The surface that the binder covers, on a Rieske (2Fe-2S) protein from Actinomycetes, is built from strands and loops. It presents tryptophan and proline rings, which offer nonpolar faces for packing, among charged and polar side chains that can form hydrogen bonds. The binder, an 80-residue miniprotein, meets it mainly with its third and fourth helices.

Target sequence: MTVGAARLVQVAALADVPLGWVLKVRVGSRELAVAHNEDGIYVMDNSCTHAGGPVGDTRLKEGCFVECPWHNSVFDVRTGAVVRGPARKELKAYDVTVQDGKIFVSLPD

Starting binder sequence: SRIRDLFRRAVRGDPDARREAIREVRRIAAETSSPRVRRYAIALAHNAEHLDPDDPETFRHNSENILEYLREFQEALAAQ

Folding the sequences together gives this model.
């Protein structure tokens, strides 16, 4: 699948991320948050852009929002967009492929 | 249950109950073979770590989350 500068990396099994959940995973030096809602799987950085708190290992709110437990910033998991501060910058979102019950992201290098 | 009582005291501002509740659910998360129990144990610990009475808005949000997760955690334990 991957040619040149990008490659697919498995980050989780689909069965490990039930509907309505956000799972924290570690892939090399990265911590990622894997969200499962009615529309599919979304993956973003796990570190809140406000102060670095973990956005994963939580239930989705209203099917699309994740809340950091440090200062309660809220992000839209579909895009990484900030819904409610104090965070001001979006979470980086990753391109996702789901294949054979496995969740992959496209990472550089 | 003892864990239920600890979290109920924690959401009322008892810092010793908070610390003990976190220790207990982290122990359970490390030891359990149930992915569902583990998920809710971790969520409980995360929200209890940031129960700060000097930040009433965060305290309220995290307390509400704790009470919801506690219900799910107890259901997951009973299903084992």
């Amino acid at each position: 699948m991957t040619v040149g500068a990008a490659r697919l990396v498995q980050v989780a099994a689909l069965a490990d991320v039930p509907l309505g959940w956000v799972l924290k995973v570690r892939v090399g030096s990265r911590e990622l948050a894997v969200a499962h809602n009615e529309d599919g799987i979304y993956v973003m950085d796990n570190s809140c852009t406000h102060a670095g708190g973990p956005v994963g290992d939580t239930r989705l709110k209203e099917g699309c929002f994740v809340e950091c437990p440090w200062h309660n910033s809220v992000f839209d998991v579909r895009t990484g967009a900030v819904v409610r501060g104090p965070a001001r910058k979006e979470l980086k979102a990753y391109d996702v492929t789901v294949q054979d019950g496995k969740i992959f992201v496209s990472l550089p290098d | 249950s003892r864990i239920r009582d600890l979290f109920r005291r924690a959401v009322r501002g008892d810092p010793d109950a908070r610390r003990e509740a976190i220790r207990e659910v982290r122990r359970i998360a490390a030891e359990t073979s149930s992915p569902r129990v583990r998920r809710y144990a971790i969520a409980l610990a995360h929200n209890a770590e940031h129960l700060d009475p000097d930040d009433p808005e965060t305290f309220r949000h995290n307390s509400e989350n704790i009470l919801e997760y506690l219900r799910e955690f107890q259901e997951a334990l009973a299903a084992q």

Every structure here is computed, and every effect comes from comparing predictions rather than measurements.

At the start, the binder's third helix and an adjoining loop reach from target Trp21 past Asp57 to Pro69 and Trp70. Its fourth helix faces a more polar strip that includes target Arg59, Lys61, Glu67, Asn72 and Arg84. All substitutions are in the binder, and each round is compared with the parent sequence, the best design up to that point.

## Round 1: Positions 46 and 62

With asparagine in place of His46 and phenylalanine in place of Asn62, predicted affinity is sharply down. In the parent sequence, His46 rests against target Pro54 and Pro69, while Asn62 hydrogen-bonds to target Asn72 and the Pro69 backbone. Phenylalanine's side chain cannot form those bonds, and asparagine offers less packing surface than histidine. Either loss may matter, but the variant has no reliable modelled placement to examine.

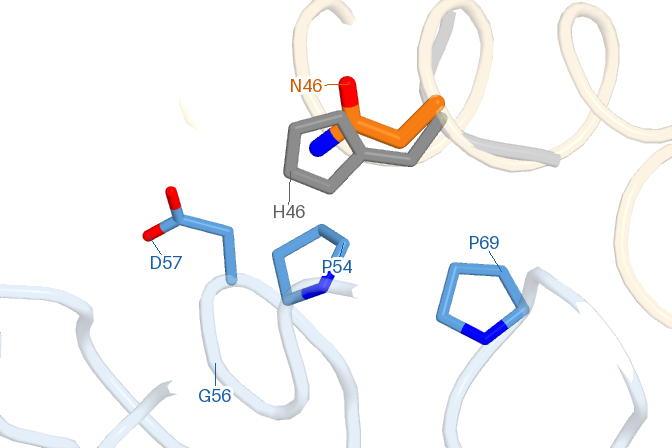
Asparagine (orange) in place of binder His46 (gray), overlaid on the parent's pose, with target Pro54, Asp57 and Pro69 in blue. Here and below, any dashes link polar atoms that lie close in one sampled model; the discussion ignores those that don't recur across predictions.

## Round 2: Positions 40, 43 and 57

Following the introduction of methionine in place of Tyr40, aspartate in place of Ala43 and glutamine in place of Glu57, the complex shows severely impaired predicted binding and no dependable pose. Binder Tyr40 lies against target Trp21 and Arg59, hydrogen-bonding to the latter, whereas Ala43 and Glu57 only graze the target. Plausible costs are the lost tyrosine bond and a new negative charge near target Asp57.

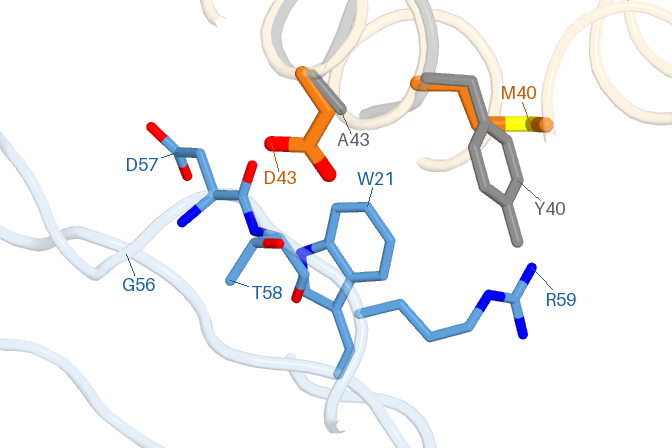
Methionine and aspartate in place of binder Tyr40 and Ala43, overlaid near target Trp21, Asp57 and Arg59.

## Round 3: Positions 42, 58 and 72

The variant with lysine in place of Ile42, glutamate in place of Thr58 and leucine in place of Glu72 is dropped, as it is predicted to bind far worse. The original residues respectively pack against target Asp57, hydrogen-bond to target Asn72 and form a salt bridge with target Arg59. Leucine cannot keep that bridge, but with an uncertain pose and three changes, the cause is unresolved.

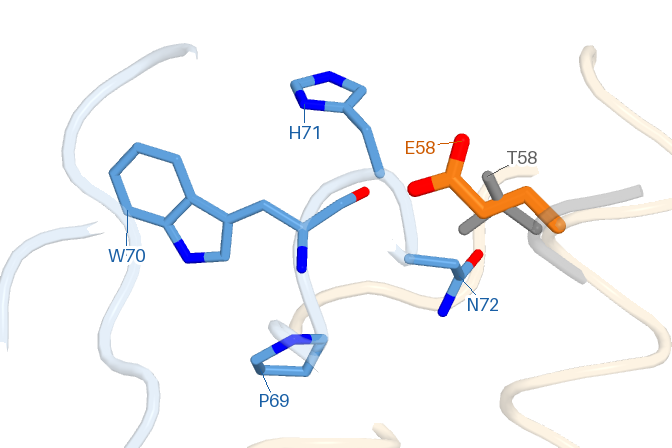
Glutamate in place of binder Thr58, overlaid near target Trp70, His71 and Asn72.

## Round 4: Position 39

With tryptophan in place of Arg39, predicted affinity is down. The arginine lies against target Pro18 and Trp21, a reminder that a long charged side chain can also serve for packing. A rigid indole may fit there less easily, although the variant cannot be placed with confidence.

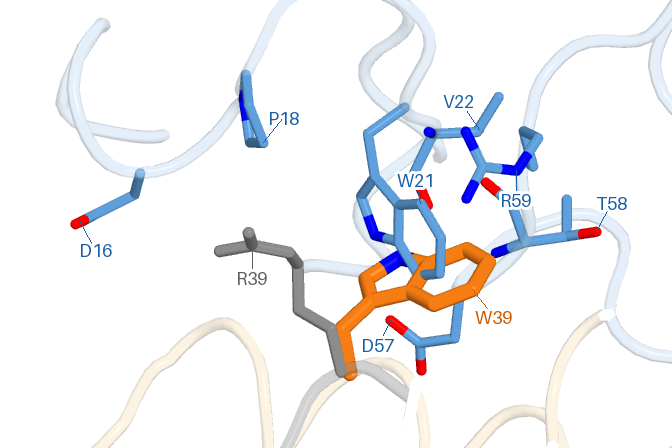
Tryptophan in place of binder Arg39, overlaid near target Pro18 and Trp21.

## Round 5: Position 39

Following the introduction of valine in place of Arg39, the complex shows impaired predicted binding, and its geometry is uncertain. Short, branched valine may fail to reach target Pro18 and Trp21 as arginine does. Nonpolar character alone appears insufficient.

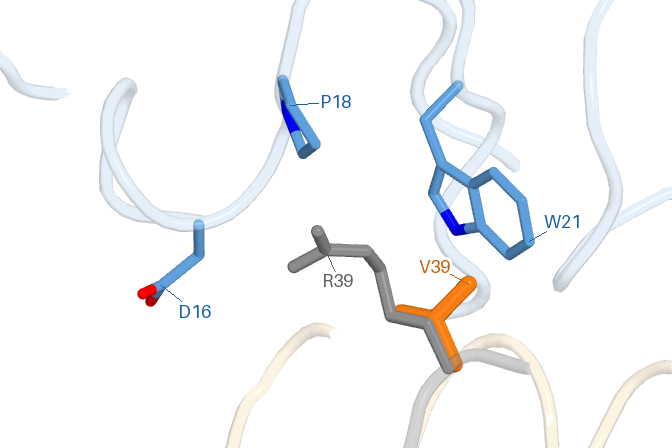
Valine in place of binder Arg39, overlaid near target Asp16, Pro18 and Trp21.

## Round 6: Positions 61 and 69

The variant with alanine in place of His61 and glutamate in place of Tyr69 is set aside, with much weaker predicted binding and no settled pose. Binder His61 touches target Asn72 and hydrogen-bonds to Arg84, while binder Tyr69 bonds to target Thr58 and the Arg59 backbone. Removing both rings probably loosens the fourth helix at two separate points.

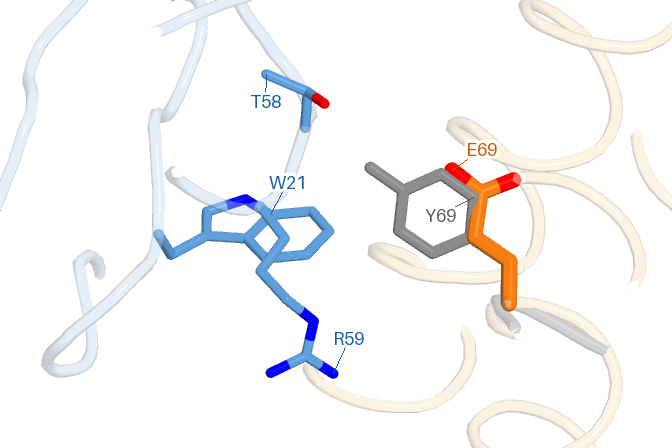
Glutamate in place of binder Tyr69, overlaid near target Trp21, Thr58 and Arg59.

## Round 7: Positions 62 and 72

With serine in place of Asn62 and aspartate in place of Glu72, predicted affinity falls steeply. Both substitutions preserve polarity but shorten the side chain. Serine may no longer span target Pro69 and Asn72, and aspartate may fall short of target Arg59, though the modelled arrangement is too doubtful to confirm either.

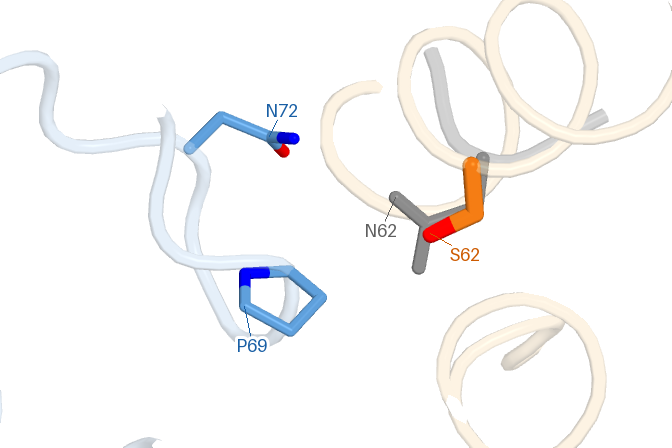
Serine in place of binder Asn62, with target Pro69 and Asn72.

## Round 8: Positions 39, 40 and 50

Following the introduction of methionine in place of Arg39, histidine in place of Tyr40 and aspartate in place of His50, the complex shows weaker predicted binding. Binder Arg39 and Tyr40 both contact target Trp21, and binder His50 packs and hydrogen-bonds with target Trp70. Both tryptophans thus have their partners changed at once, and no trustworthy pose shows which change matters.

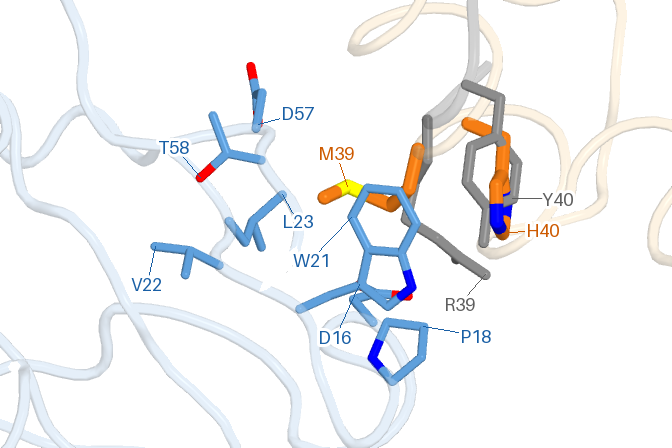
Methionine and histidine in place of binder Arg39 and Tyr40, with target Pro18, Trp21 and Asp57.

## Round 9: Position 39

The variant with tyrosine in place of Arg39 is dropped, being predicted to bind far worse. Arginine's packing against target Pro18 and Trp21 gives way to an ill-defined complex. Together with the tryptophan result, this suggests that the position accommodates aromatic rings poorly.

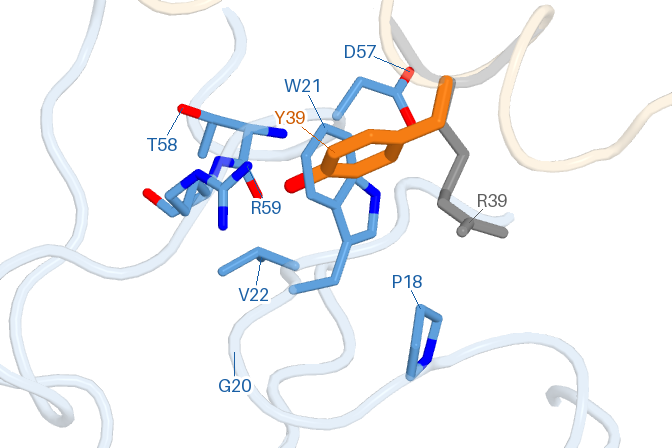
Tyrosine in place of binder Arg39, overlaid near target Pro18, Trp21 and Asp57.

## Round 10: Position 61

With arginine in place of His61, predicted affinity is sharply up, and the variant becomes the parent sequence. Histidine's hydrogen bond to target Arg84 disappears, and the arginine packs against both target Asn72 and Arg84. Two positive charges now lie close together, but guanidinium groups can stack, and nearby target Glu67 may soften the repulsion. The gain belongs to this substitution, although better packing is only an inferred reason.

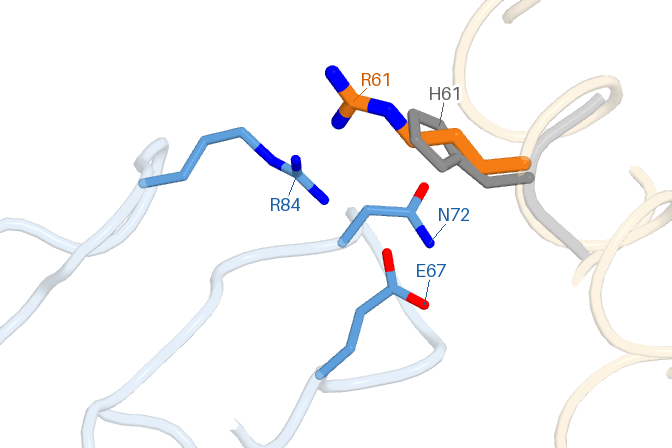
Arginine in place of binder His61, with target Glu67, Asn72 and Arg84.

## Round 11: Positions 10 and 62

Following the introduction of valine in place of Ala10 and glutamine in place of Asn62, the complex shows greatly impaired predicted binding. Glutamine keeps the bond to the target's Pro69 backbone but exchanges Asn72 for the Trp70 backbone. Binder Thr58 and Tyr69 also lose hydrogen bonds, to target Asn72 and Thr58 respectively. Position 10, in the first helix, has no lasting target contact, so any effect of valine is presumably indirect.

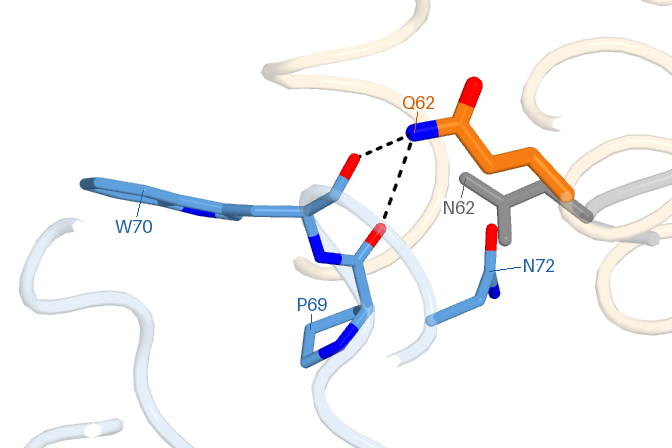
Glutamine in place of binder Asn62, with target Pro69, Trp70 and Asn72.

## Round 12: Positions 39 and 56

The variant with methionine in place of Arg39 and glutamate in place of Pro56 is discarded, with far poorer predicted binding. Methionine retains target Pro18 and Trp21 but loses Leu23, which arginine reaches in this parent sequence. Position 56 stays off the interface, and binder Arg61 gains a salt bridge to target Glu67. These contacts do not explain so large a decline.

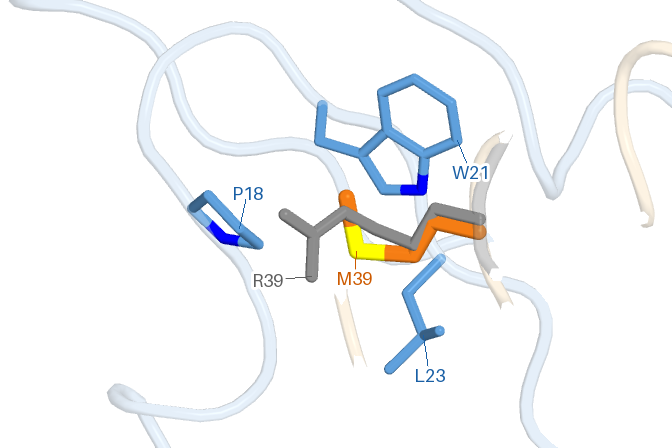
Methionine in place of binder Arg39, with target Pro18, Trp21 and Leu23.

## Round 13: Positions 57, 62 and 68

With isoleucine in place of Glu57, aspartate in place of Asn62 and alanine in place of Glu68, predicted affinity is far lower and the pose is unreliable. Neither glutamate has much target contact in this parent sequence. Suspicion therefore falls on aspartate, whose side chain cannot donate a hydrogen bond to the backbone of target Pro69, but its effect is not isolated.

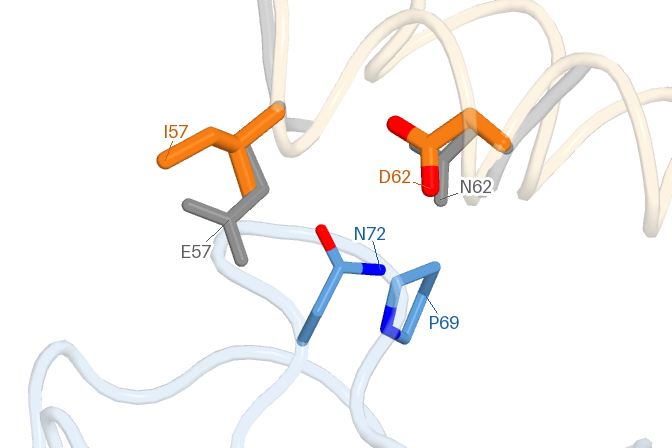
Aspartate and isoleucine in place of binder Asn62 and Glu57, overlaid near target Pro69 and Asn72.

## Round 14: Positions 39, 47 and 62

Following the introduction of methionine in place of Arg39, tyrosine in place of Asn47 and glutamine in place of Asn62, the complex shows improved predicted binding, and all three enter the parent sequence. Where Asn47 only brushes target Pro69, tyrosine packs against it and hydrogen-bonds to target Glu67. Glutamine preserves the bonds to target Pro69 and Asn72, while methionine keeps only the contact with target Trp21. Tyrosine is a plausible source of the gain, since the other two also occur in poorer variants, but it is never tested alone.

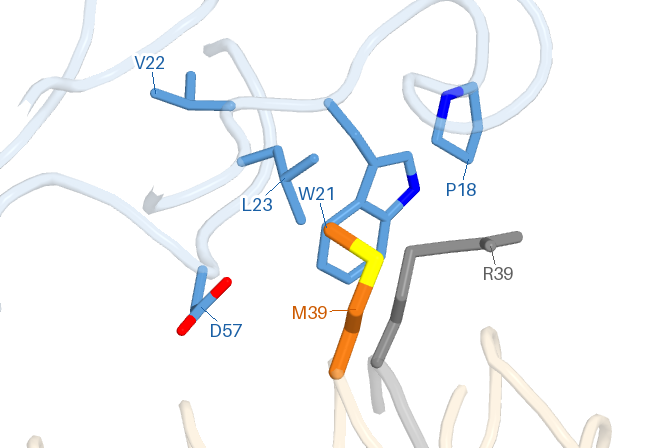
Methionine in place of binder Arg39, with target Pro18, Trp21 and Leu23.

## Round 15: Position 43

The variant with leucine in place of Ala43 is dropped, as it is expected to bind far worse. Alanine lightly touches target Asp57, whereas leucine finds no stable partner and the binder shifts. Binder Glu68, Tyr69 and Glu72 all lose polar links to target Arg59. The larger side chain seems not to fit in these surroundings.

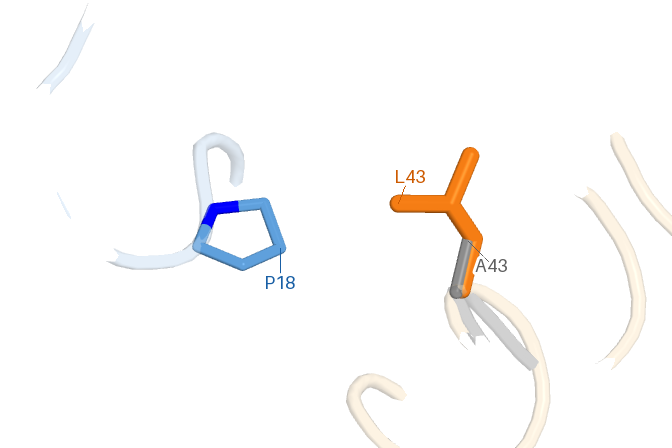
Leucine in place of binder Ala43, with the parent overlaid on the variant's pose and target Pro18 shown.

## Round 16: Positions 43 and 46

With leucine in place of Ala43 and glutamine in place of His46, predicted affinity is up, and both are carried forward. Leucine now packs against target Thr58. Glutamine keeps histidine's contacts with target Pro54 and Pro69 and adds a hydrogen bond to Trp70, while binder Tyr69 moves its bond from the target's Arg59 backbone to Lys61. Only Gln46 distinguishes this variant from the previous one, so it accounts for the reversal, perhaps because its flexibility lets leucine settle. Its value without leucine is unknown.

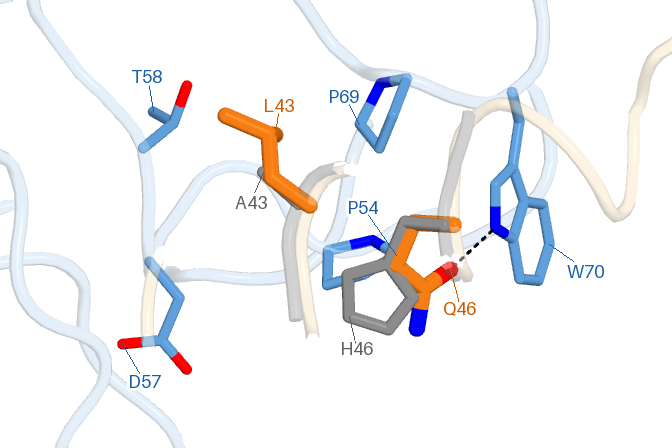
Glutamine and leucine in place of binder His46 and Ala43, with target Pro54, Thr58, Pro69 and Trp70.

## Round 17: Positions 50 and 62

Following the introduction of arginine in place of His50 and leucine in place of Gln62, the complex shows much weaker predicted binding and no clear orientation. Leucine cannot reproduce glutamine's hydrogen bonds to target Pro69 and Asn72, and arginine may sit less well than histidine against target Trp70. Either could contribute.

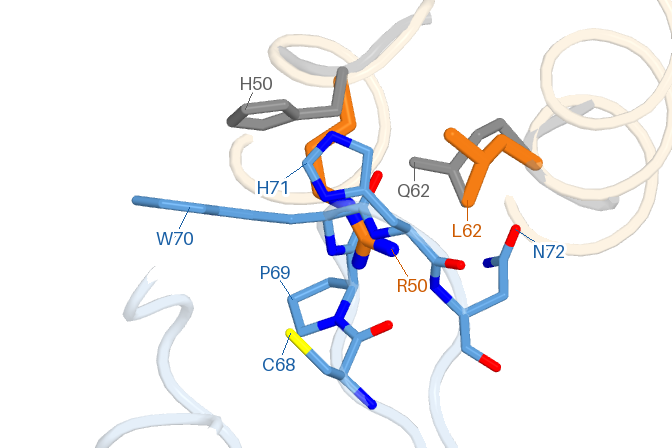
Arginine and leucine in place of binder His50 and Gln62, overlaid near target Pro69, Trp70 and Asn72.

## Round 18: Position 39

The variant with isoleucine in place of Met39 brings no clear gain or loss in predicted binding, so the parent sequence stands. Methionine here touches target Trp21, Asp57 and Thr58. Isoleucine keeps only Trp21, which binder Tyr40 now also contacts. Binder Glu68 and Glu72 lose their salt bridges to target Arg59, suggesting that these are either dispensable or offset by new contacts.

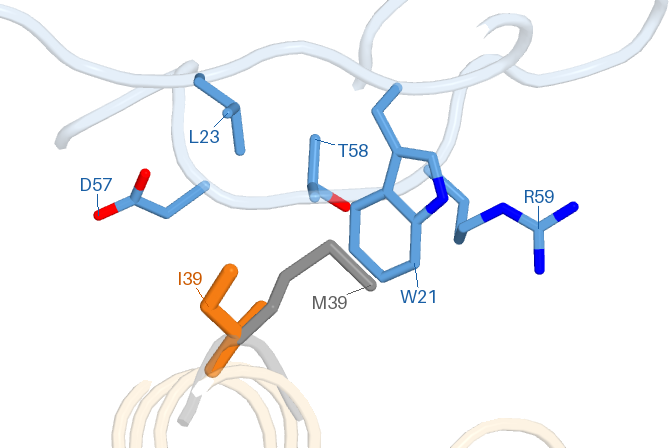
Isoleucine in place of binder Met39, with target Trp21, Asp57, Thr58 and Arg59.

## What the target wants from a binder

The best design is that of round 16, predicted to bind far better than the start. It carries Met39, Leu43, Gln46, Tyr47, Arg61 and Gln62.

Final binder sequence: SRIRDLFRRAVRGDPDARREAIREVRRIAAETSSPRVRMYAILLAQYAEHLDPDDPETFRRQSENILEYLREFQEALAAQ

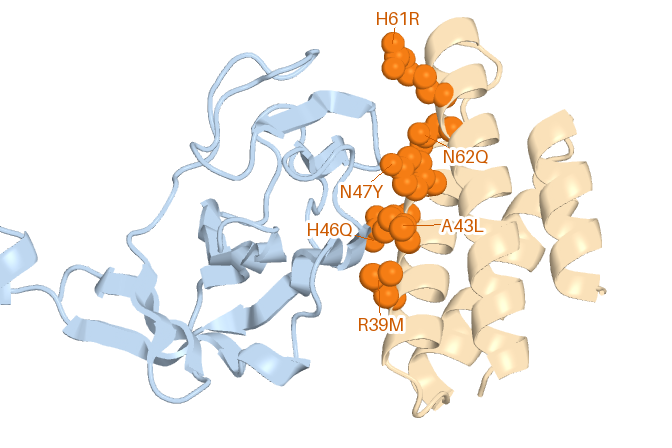
The final complex, with the target pale blue, the binder pale orange and side chains that differ from the start as orange spheres.

On the binder's fourth helix, the predictions most clearly favor arginine at position 61, packed against target Asn72 and Arg84. At position 62 they favor an amide that bridges target Asn72 and the Pro69 backbone. Every variant without an amide there fares far worse, though each has other substitutions too. Binder Asn65 and Tyr69 add hydrogen bonds around target Lys61, and binder Glu68 and Glu72 pair with target Arg59, with less certain benefit.

On the third helix, the predictions favor methionine or isoleucine at position 39 against target Trp21, and leucine at 43 when accompanied by glutamine at 46. They also support tyrosine at 47 against target Pro69 and Glu67, with binder Tyr40 retained beside target Arg59 and the loop's His50 beside target Trp70. They weigh against aromatic residues or valine at position 39, against leucine at 43 with histidine still at 46, and against removing several established polar contacts at once.